# A minibinder interface on a bacterial N-acetyltransferase

An arginine projects from a helix of the target, an N-acetyltransferase from a Betaproteobacteria bacterium, offering a binder both a charged tip and a nonpolar stem. All structures and binding effects described here are inferred by computation, not observed experimentally.

Target sequence: MNSSWELDIEFASLNDCDAIAELHARSWKEAYRGMLSDHYLDYKVDDDRLQTWRSRFAKPKYNQKVICARKSQEIVAFACAFFCDDDEHGTFIDNLHVAAECRNQGLGAVLVRRVINMSIEQYEESRVFLWVLASNQSAISFYERIGGTRIEEAYWTPPDGGNYLKYRYVWNRLQNGKK

Starting minibinder, 72 residues: MELTEEEEEFYNLLKALGFTNEEDIDALMEYYRKYGKEDYAAFLFAAIDFLFYLKENGISASKSSISDFFKQ

Modelled complex:
């Protein structure tokens, strides 16, 4: 019987900060090419994500948790969540990224489910949401496939100074199957 | 012959989590085909919970443990 797992799901620590920042920036370059400005993606995103993550790990918010997936000691996916962050919509997944080479292996679903379970079990909050850019059709298809429901539109002004349509996707108590 | 997108995703999840026993994989795929098509999202989340339960307790998958868990 094989009890060895190829994938470890753990809370991130300060030592993971730069790896997470690198993956985040790489994910934005891949996912947002043609959406965010080329100047930002080519010249700014690496440092911007590094400074963002160094700040987050140096002074974490009280409701912030970062969960990462490792394969062969390398971080291949992560989720950053803020528990009970919104009075109306509950726990916020701010970031969810899977390395391109590890996509279509359910890792995103694993991370979303782990956040949902932690939200219910530790914070008594069954509502979980995220935002996704309207032009990111592959992410939209994925969130809908794992039970996310589009309930709202808004606009996002990212660090490149543009203004982009985004959708709020939610997971509710009925889709969780647990209290 | 050809796996659906959902079947391929679930299969890849099993492999990523380290399931290598072909009988266990076949049992989980068969269970998906019989019971998971109605609500893939609910099935996938329940399966993820089950697979982590097995990992945390050092338990191997079996047709009986799979059946019992997904009947909840």

This arginine, R113, forms a salt bridge with D49 on binder helix 3, while binder F45 and I48 lie against it. Binder helix 1 meets the target loop at N104–G106. Each mutant is compared with the incumbent, the best design up to that point.

## The periphery and helix 3

The mutant E22P+A27L+S60K ranks level with the starting design, which remains the incumbent. These positions, in helix 2 and a loop, make no lasting target contact with either set of side chains.

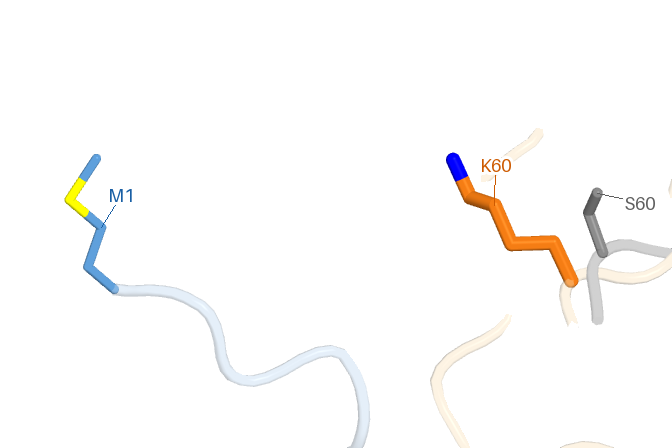
Binder substitution S60K near target M1, with the old side chain gray, the new one orange and the target blue. The close-ups each come from a single predicted structure, whose polar contacts are dashed; a bond that most other predictions lack is treated as absent in the text.

N12H+D49E+F52Y scores far below the incumbent. Originally, binder N12 hydrogen-bonds to the backbone of target N104, D49 engages R113 and N117, and F52 rests on I9 and V110. The mutant cannot be placed reliably. A longer acid or a hydroxyl on a nonpolar patch could fit poorly, but the effects cannot be separated.

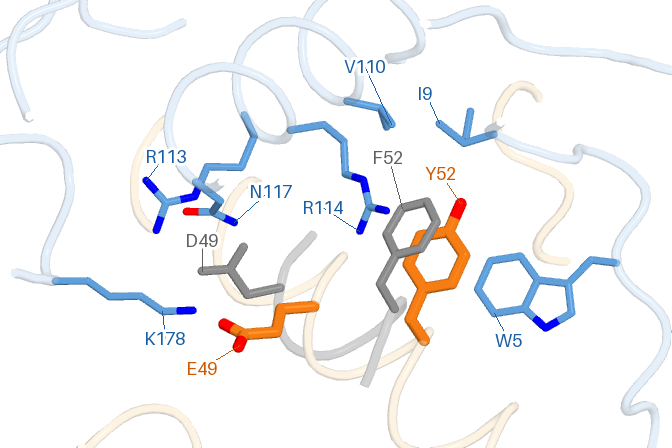
D49E+F52Y laid onto the earlier pose, with target I9, V110, R113 and N117.

With T20K+L51W, the modelled interface improves, and both substitutions are carried forward. Neither original residue engages the target steadily. Now K20, in a loop, meets target E6, and W51, on helix 3, covers target W5, L7 and I9. Binder F19 also gains contact with W5, and F52 with R114. The broad indole plausibly extends the interface over the target's nonpolar N-terminal patch, though K20 may contribute.

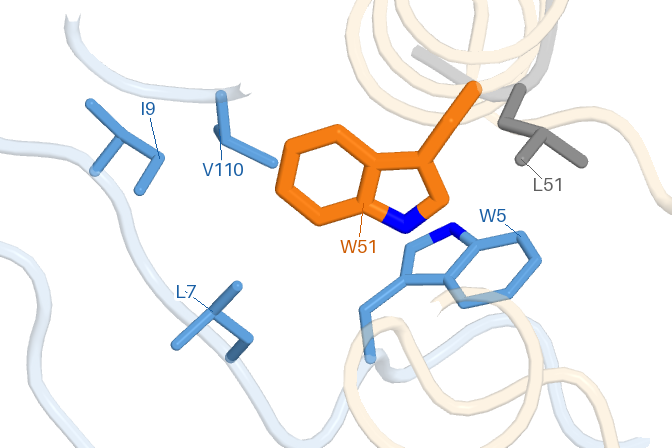
L51W beside target W5, L7, I9 and V110.

Predicted affinity is lower for L13Q+F19Y+F52L. Binder Q13 only grazes target G106, and Y19 loses W5. Whereas F52 spans target I9, V110 and R114, the smaller leucine merely brushes R114. The binder shifts, parting W51 from target L7 and breaking salt bridges from K55 to target D8 and from E56 to target R114. Reduced nonpolar packing is a likely cause.

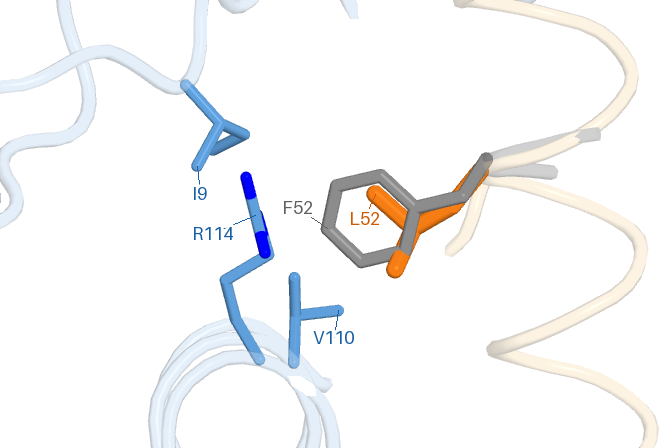
F52L with target I9, V110 and R114.

## Helix 1 and the facing loop

E6D+A16I+L44I ranks better and becomes the incumbent. On helix 1, I16 retains alanine's contact with target Q105 and also reaches L107, suggesting that it fills spare room. Binder D6 and I44 only skim target R145 and A109, respectively, and E9 loses its packing against R145. Position 16 offers the clearest explanation, although it is not tested alone.

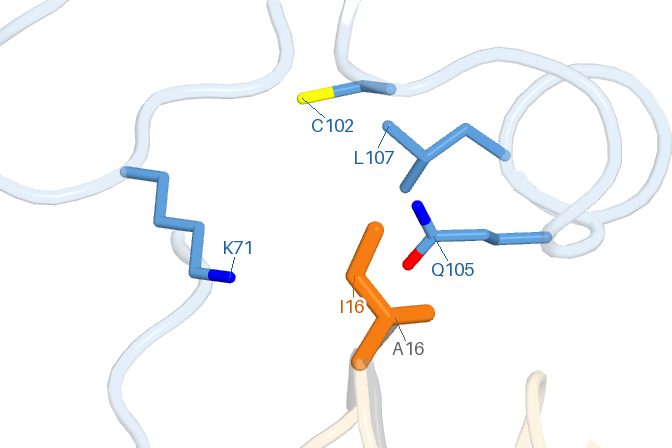
A16I among target K71, C102, Q105 and L107.

The combination L14I+D24N+S67N is expected to enhance affinity, and all three substitutions are retained. These residues, in helices 1, 2 and 4, have no persistent target contact before or after, so the contacts do not explain the gain.

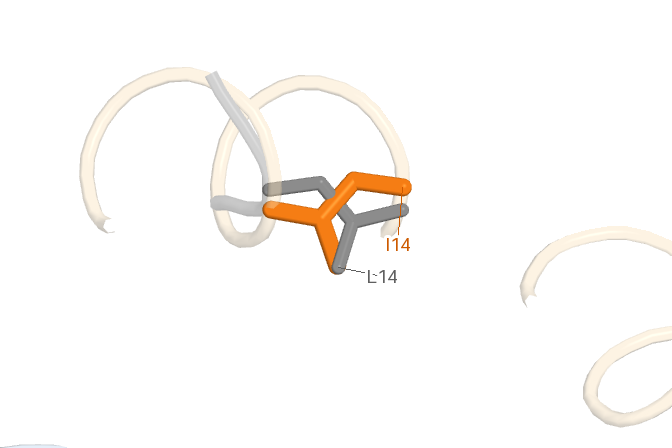
L14I, with no target residue close enough to draw.

L13I+F19Y+Y40F scores below this new incumbent. The three positions keep their respective target partners, G106, W5 and R145, and binder K55 adds a hydrogen bond to the backbone of target L7. No lost contact accounts for the decline, so even conservative exchanges can carry a cost.

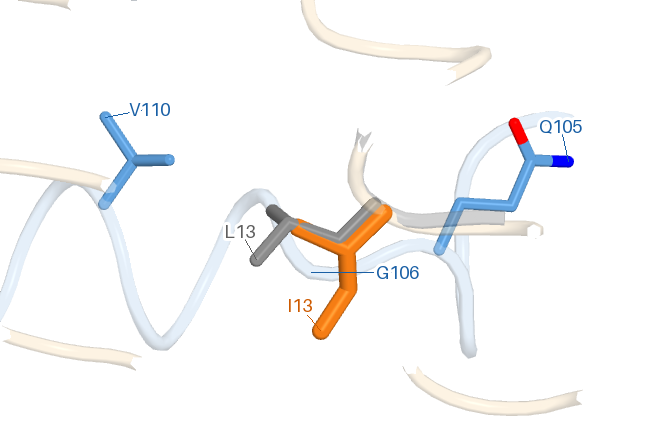
L13I facing target Q105, G106 and V110.

## The target helix and N-terminal segment

The modelled interface deteriorates sharply with I48M+A61Y. Like isoleucine, M48 lies against target A109, V110 and R113, while loop position 61 still only grazes W5. Binder D6 gains a salt bridge to target R145, but F52 loses I9. Flexible methionine may support the neighbouring packing less well than branched isoleucine, although Y61 could share responsibility.

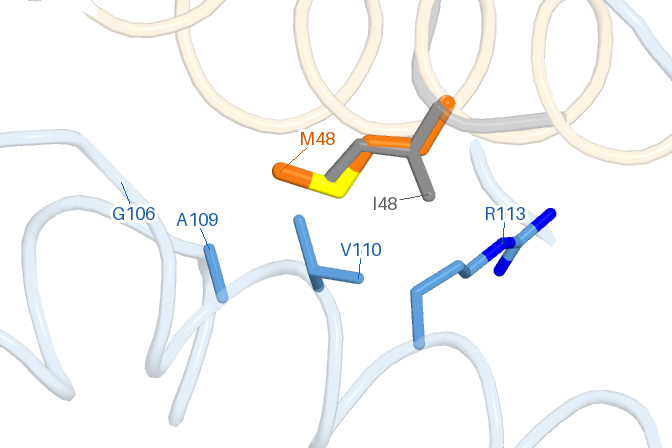
I48M against target G106, A109, V110 and R113.

K20Y+L54I+K55W ranks far worse. The incumbent's K20 and K55 form salt bridges with target E6 and D8, respectively. Y20 instead hydrogen-bonds to E6, W55 spreads over W5, D8 and I9, and I54 preserves contact with W5. Aromatic packing apparently fails to replace positive charge beside these acids.

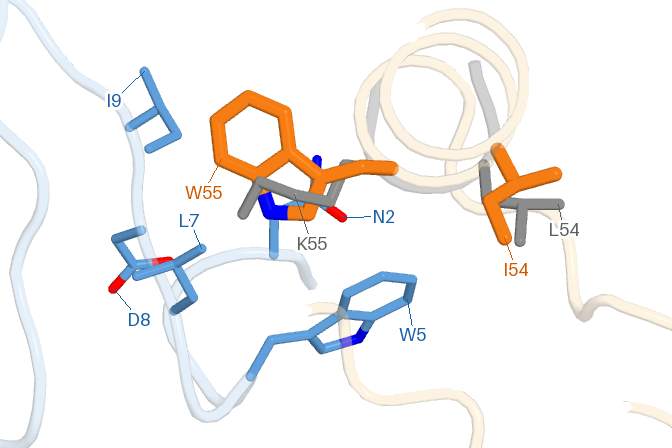
L54I+K55W alongside target W5, L7, D8 and I9.

## Polar contacts at the rim

Predicted affinity is essentially unchanged by I16T+E56Q, so the incumbent stays. Binder T16 maintains packing with target Q105 and L107 and hydrogen-bonds to the Q105 backbone and side chain. On helix 3, neutral Q56 gives up the salt bridge to target R114. A gain and a loss may cancel, or both may be small.

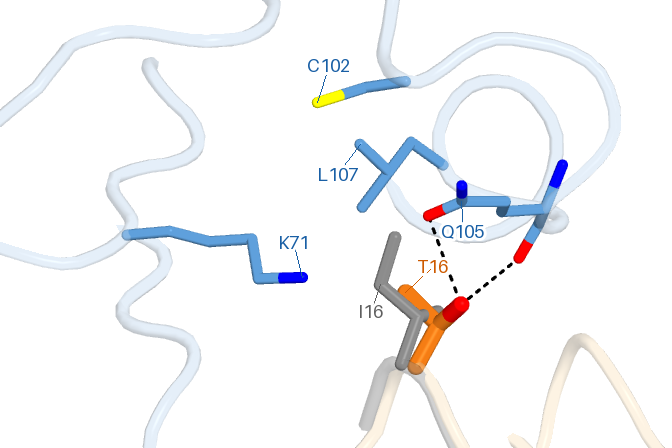
I16T near target K71, C102, Q105 and L107.

E9D+W51K+K63S is expected to reduce affinity. Binder D9 preserves the salt bridge to target R145, and position 63 remains out of contact. K51, however, abandons target W5, L7 and I9, and binder F19 and L54 also lose W5. New contacts from D6 to target R145 and from I44 to I146 do not compensate. Charged lysine seems ill suited to the patch that tryptophan covers.

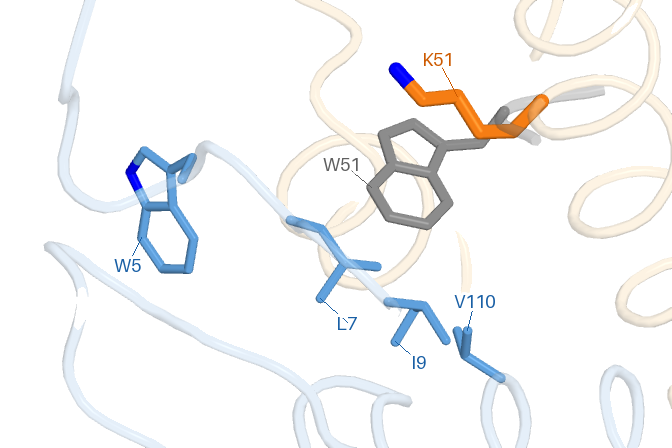
W51K opposite target W5, L7, I9 and V110.

E5D+I59L scores about the same as the incumbent and is not adopted. Binder position 5 stays clear of the target. Loop residue L59 gains a backbone hydrogen bond to target W5, and N12 meets target Q105, without evident benefit.

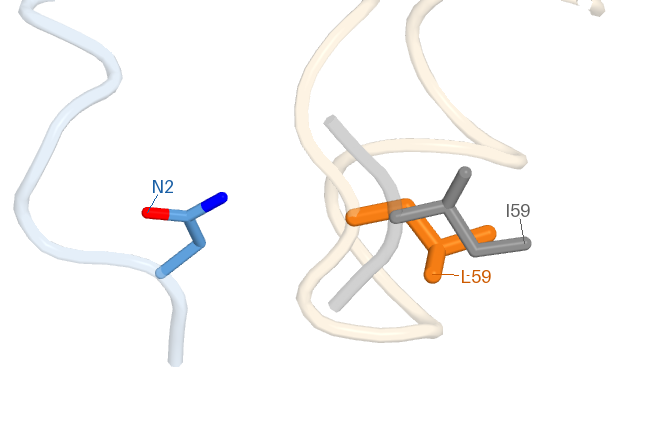
I59L near target N2.

## Helix 3 and its flanks

Predicted affinity is far lower with E9K+D49M+W51F, and its binding geometry is uncertain. The substitutions reverse the charge facing target R145, remove the carboxylate that engages R113 and N117, and shrink the ring covering W5, L7 and I9. Any of these could contribute.

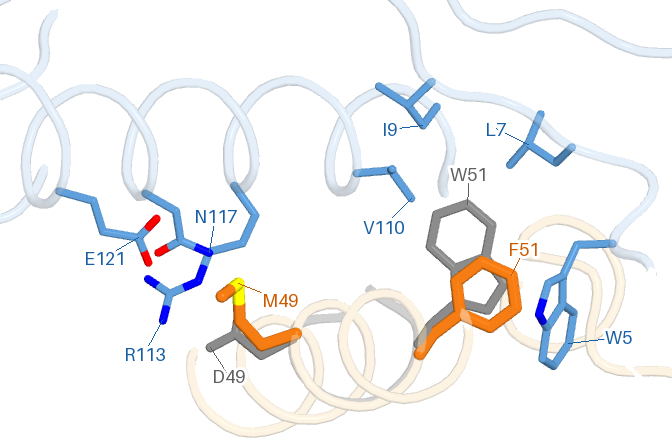
D49M+W51F laid onto the earlier pose, with target W5, L7, I9, R113 and N117.

L13M+D49L+K55L also ranks far worse, again without a dependable placement. Leucines cannot reproduce the salt bridges from D49 to target R113 and from K55 to target D8, while methionine alters the side chain facing G106. Every mutant replacing D49, even with glutamate, loses a reliable pose. This suggests that both length and charge matter, though other substitutions always accompany the change.

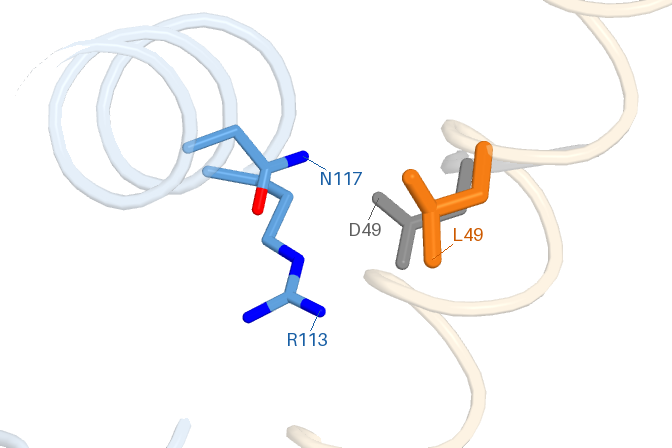
D49L laid onto the earlier pose, beside target R113 and N117.

For K37L+W51F+Y53K, the modelled interface deteriorates greatly. The binder sits differently, with L37 on helix 2 now brushing target residues including I116 and W171, while position 53 remains unengaged. F51 keeps target W5 but loses L7 and I9, consistent with phenylalanine being too small to span the patch.

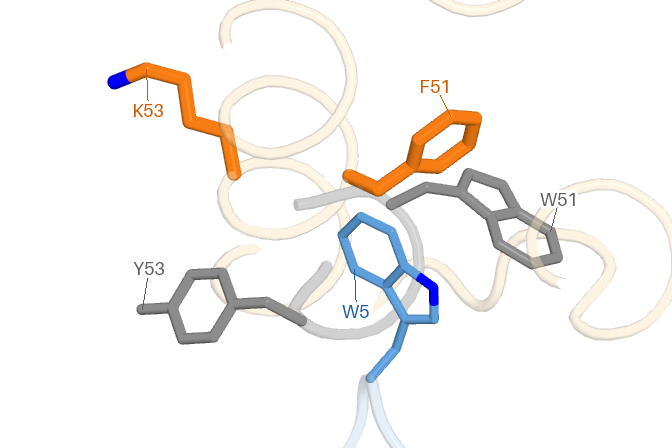
W51F+Y53K near target W5, with the old binder laid onto the new pose.

L13I+F19L+E56P scores far below the incumbent. Binder I13 still meets target G106, but L19 loses W5, P56 loses the R114 salt bridge, and W51 loses L7. Added contacts from binder D6, I16 and K20 do not offset this. Because the mutant containing E56Q tolerates losing the same bridge, distortion of helix 3 by proline, or the other substitutions, is the likelier cause.

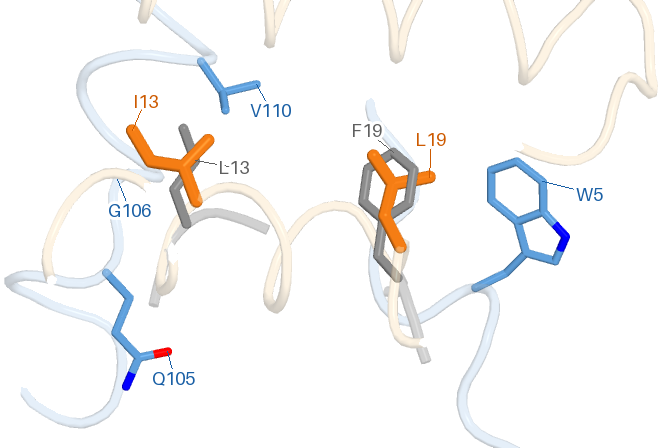
L13I+F19L with target W5, Q105, G106 and V110.

## The whole interface

The best design combines T20K+L51W, E6D+A16I+L44I and L14I+D24N+S67N. It ranks far better than the start, and its interface is confidently predicted.

Final sequence: MELTEDEEEFYNLIKILGFKNEENIDALMEYYRKYGKEDYAAFIFAAIDFWFYLKENGISASKSSINDFFKQ

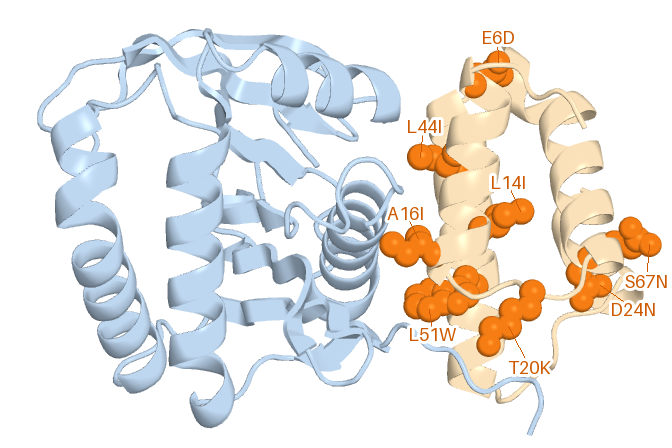
The final complex, with the target pale blue, the binder pale orange and side chains that differ from the start as orange spheres.

The predictions favor a nonpolar face on binder helix 3, with F45, I48 and F52 against the target helix and a short acid, D49, engaging R113 and N117. They favor tryptophan at position 51 across target W5, L7 and I9, supported by F19 and L54. On helix 1, L13 and I16 cover target Q105–L107, with threonine apparently tolerated at 16. Around the rim, binder K20 and K55 complement target E6 and D8, and an acid at position 9 meets R145, whereas the E56 salt bridge appears dispensable.

Since substitutions are only tested in groups, advice on single positions remains inferential. With that limit, the predictions argue against replacing D49, exchanging W51 for a smaller or charged residue, removing the rim lysines, putting proline in helix 3, or assuming that similar side chains can stand in for L13, F19, I48 and F52.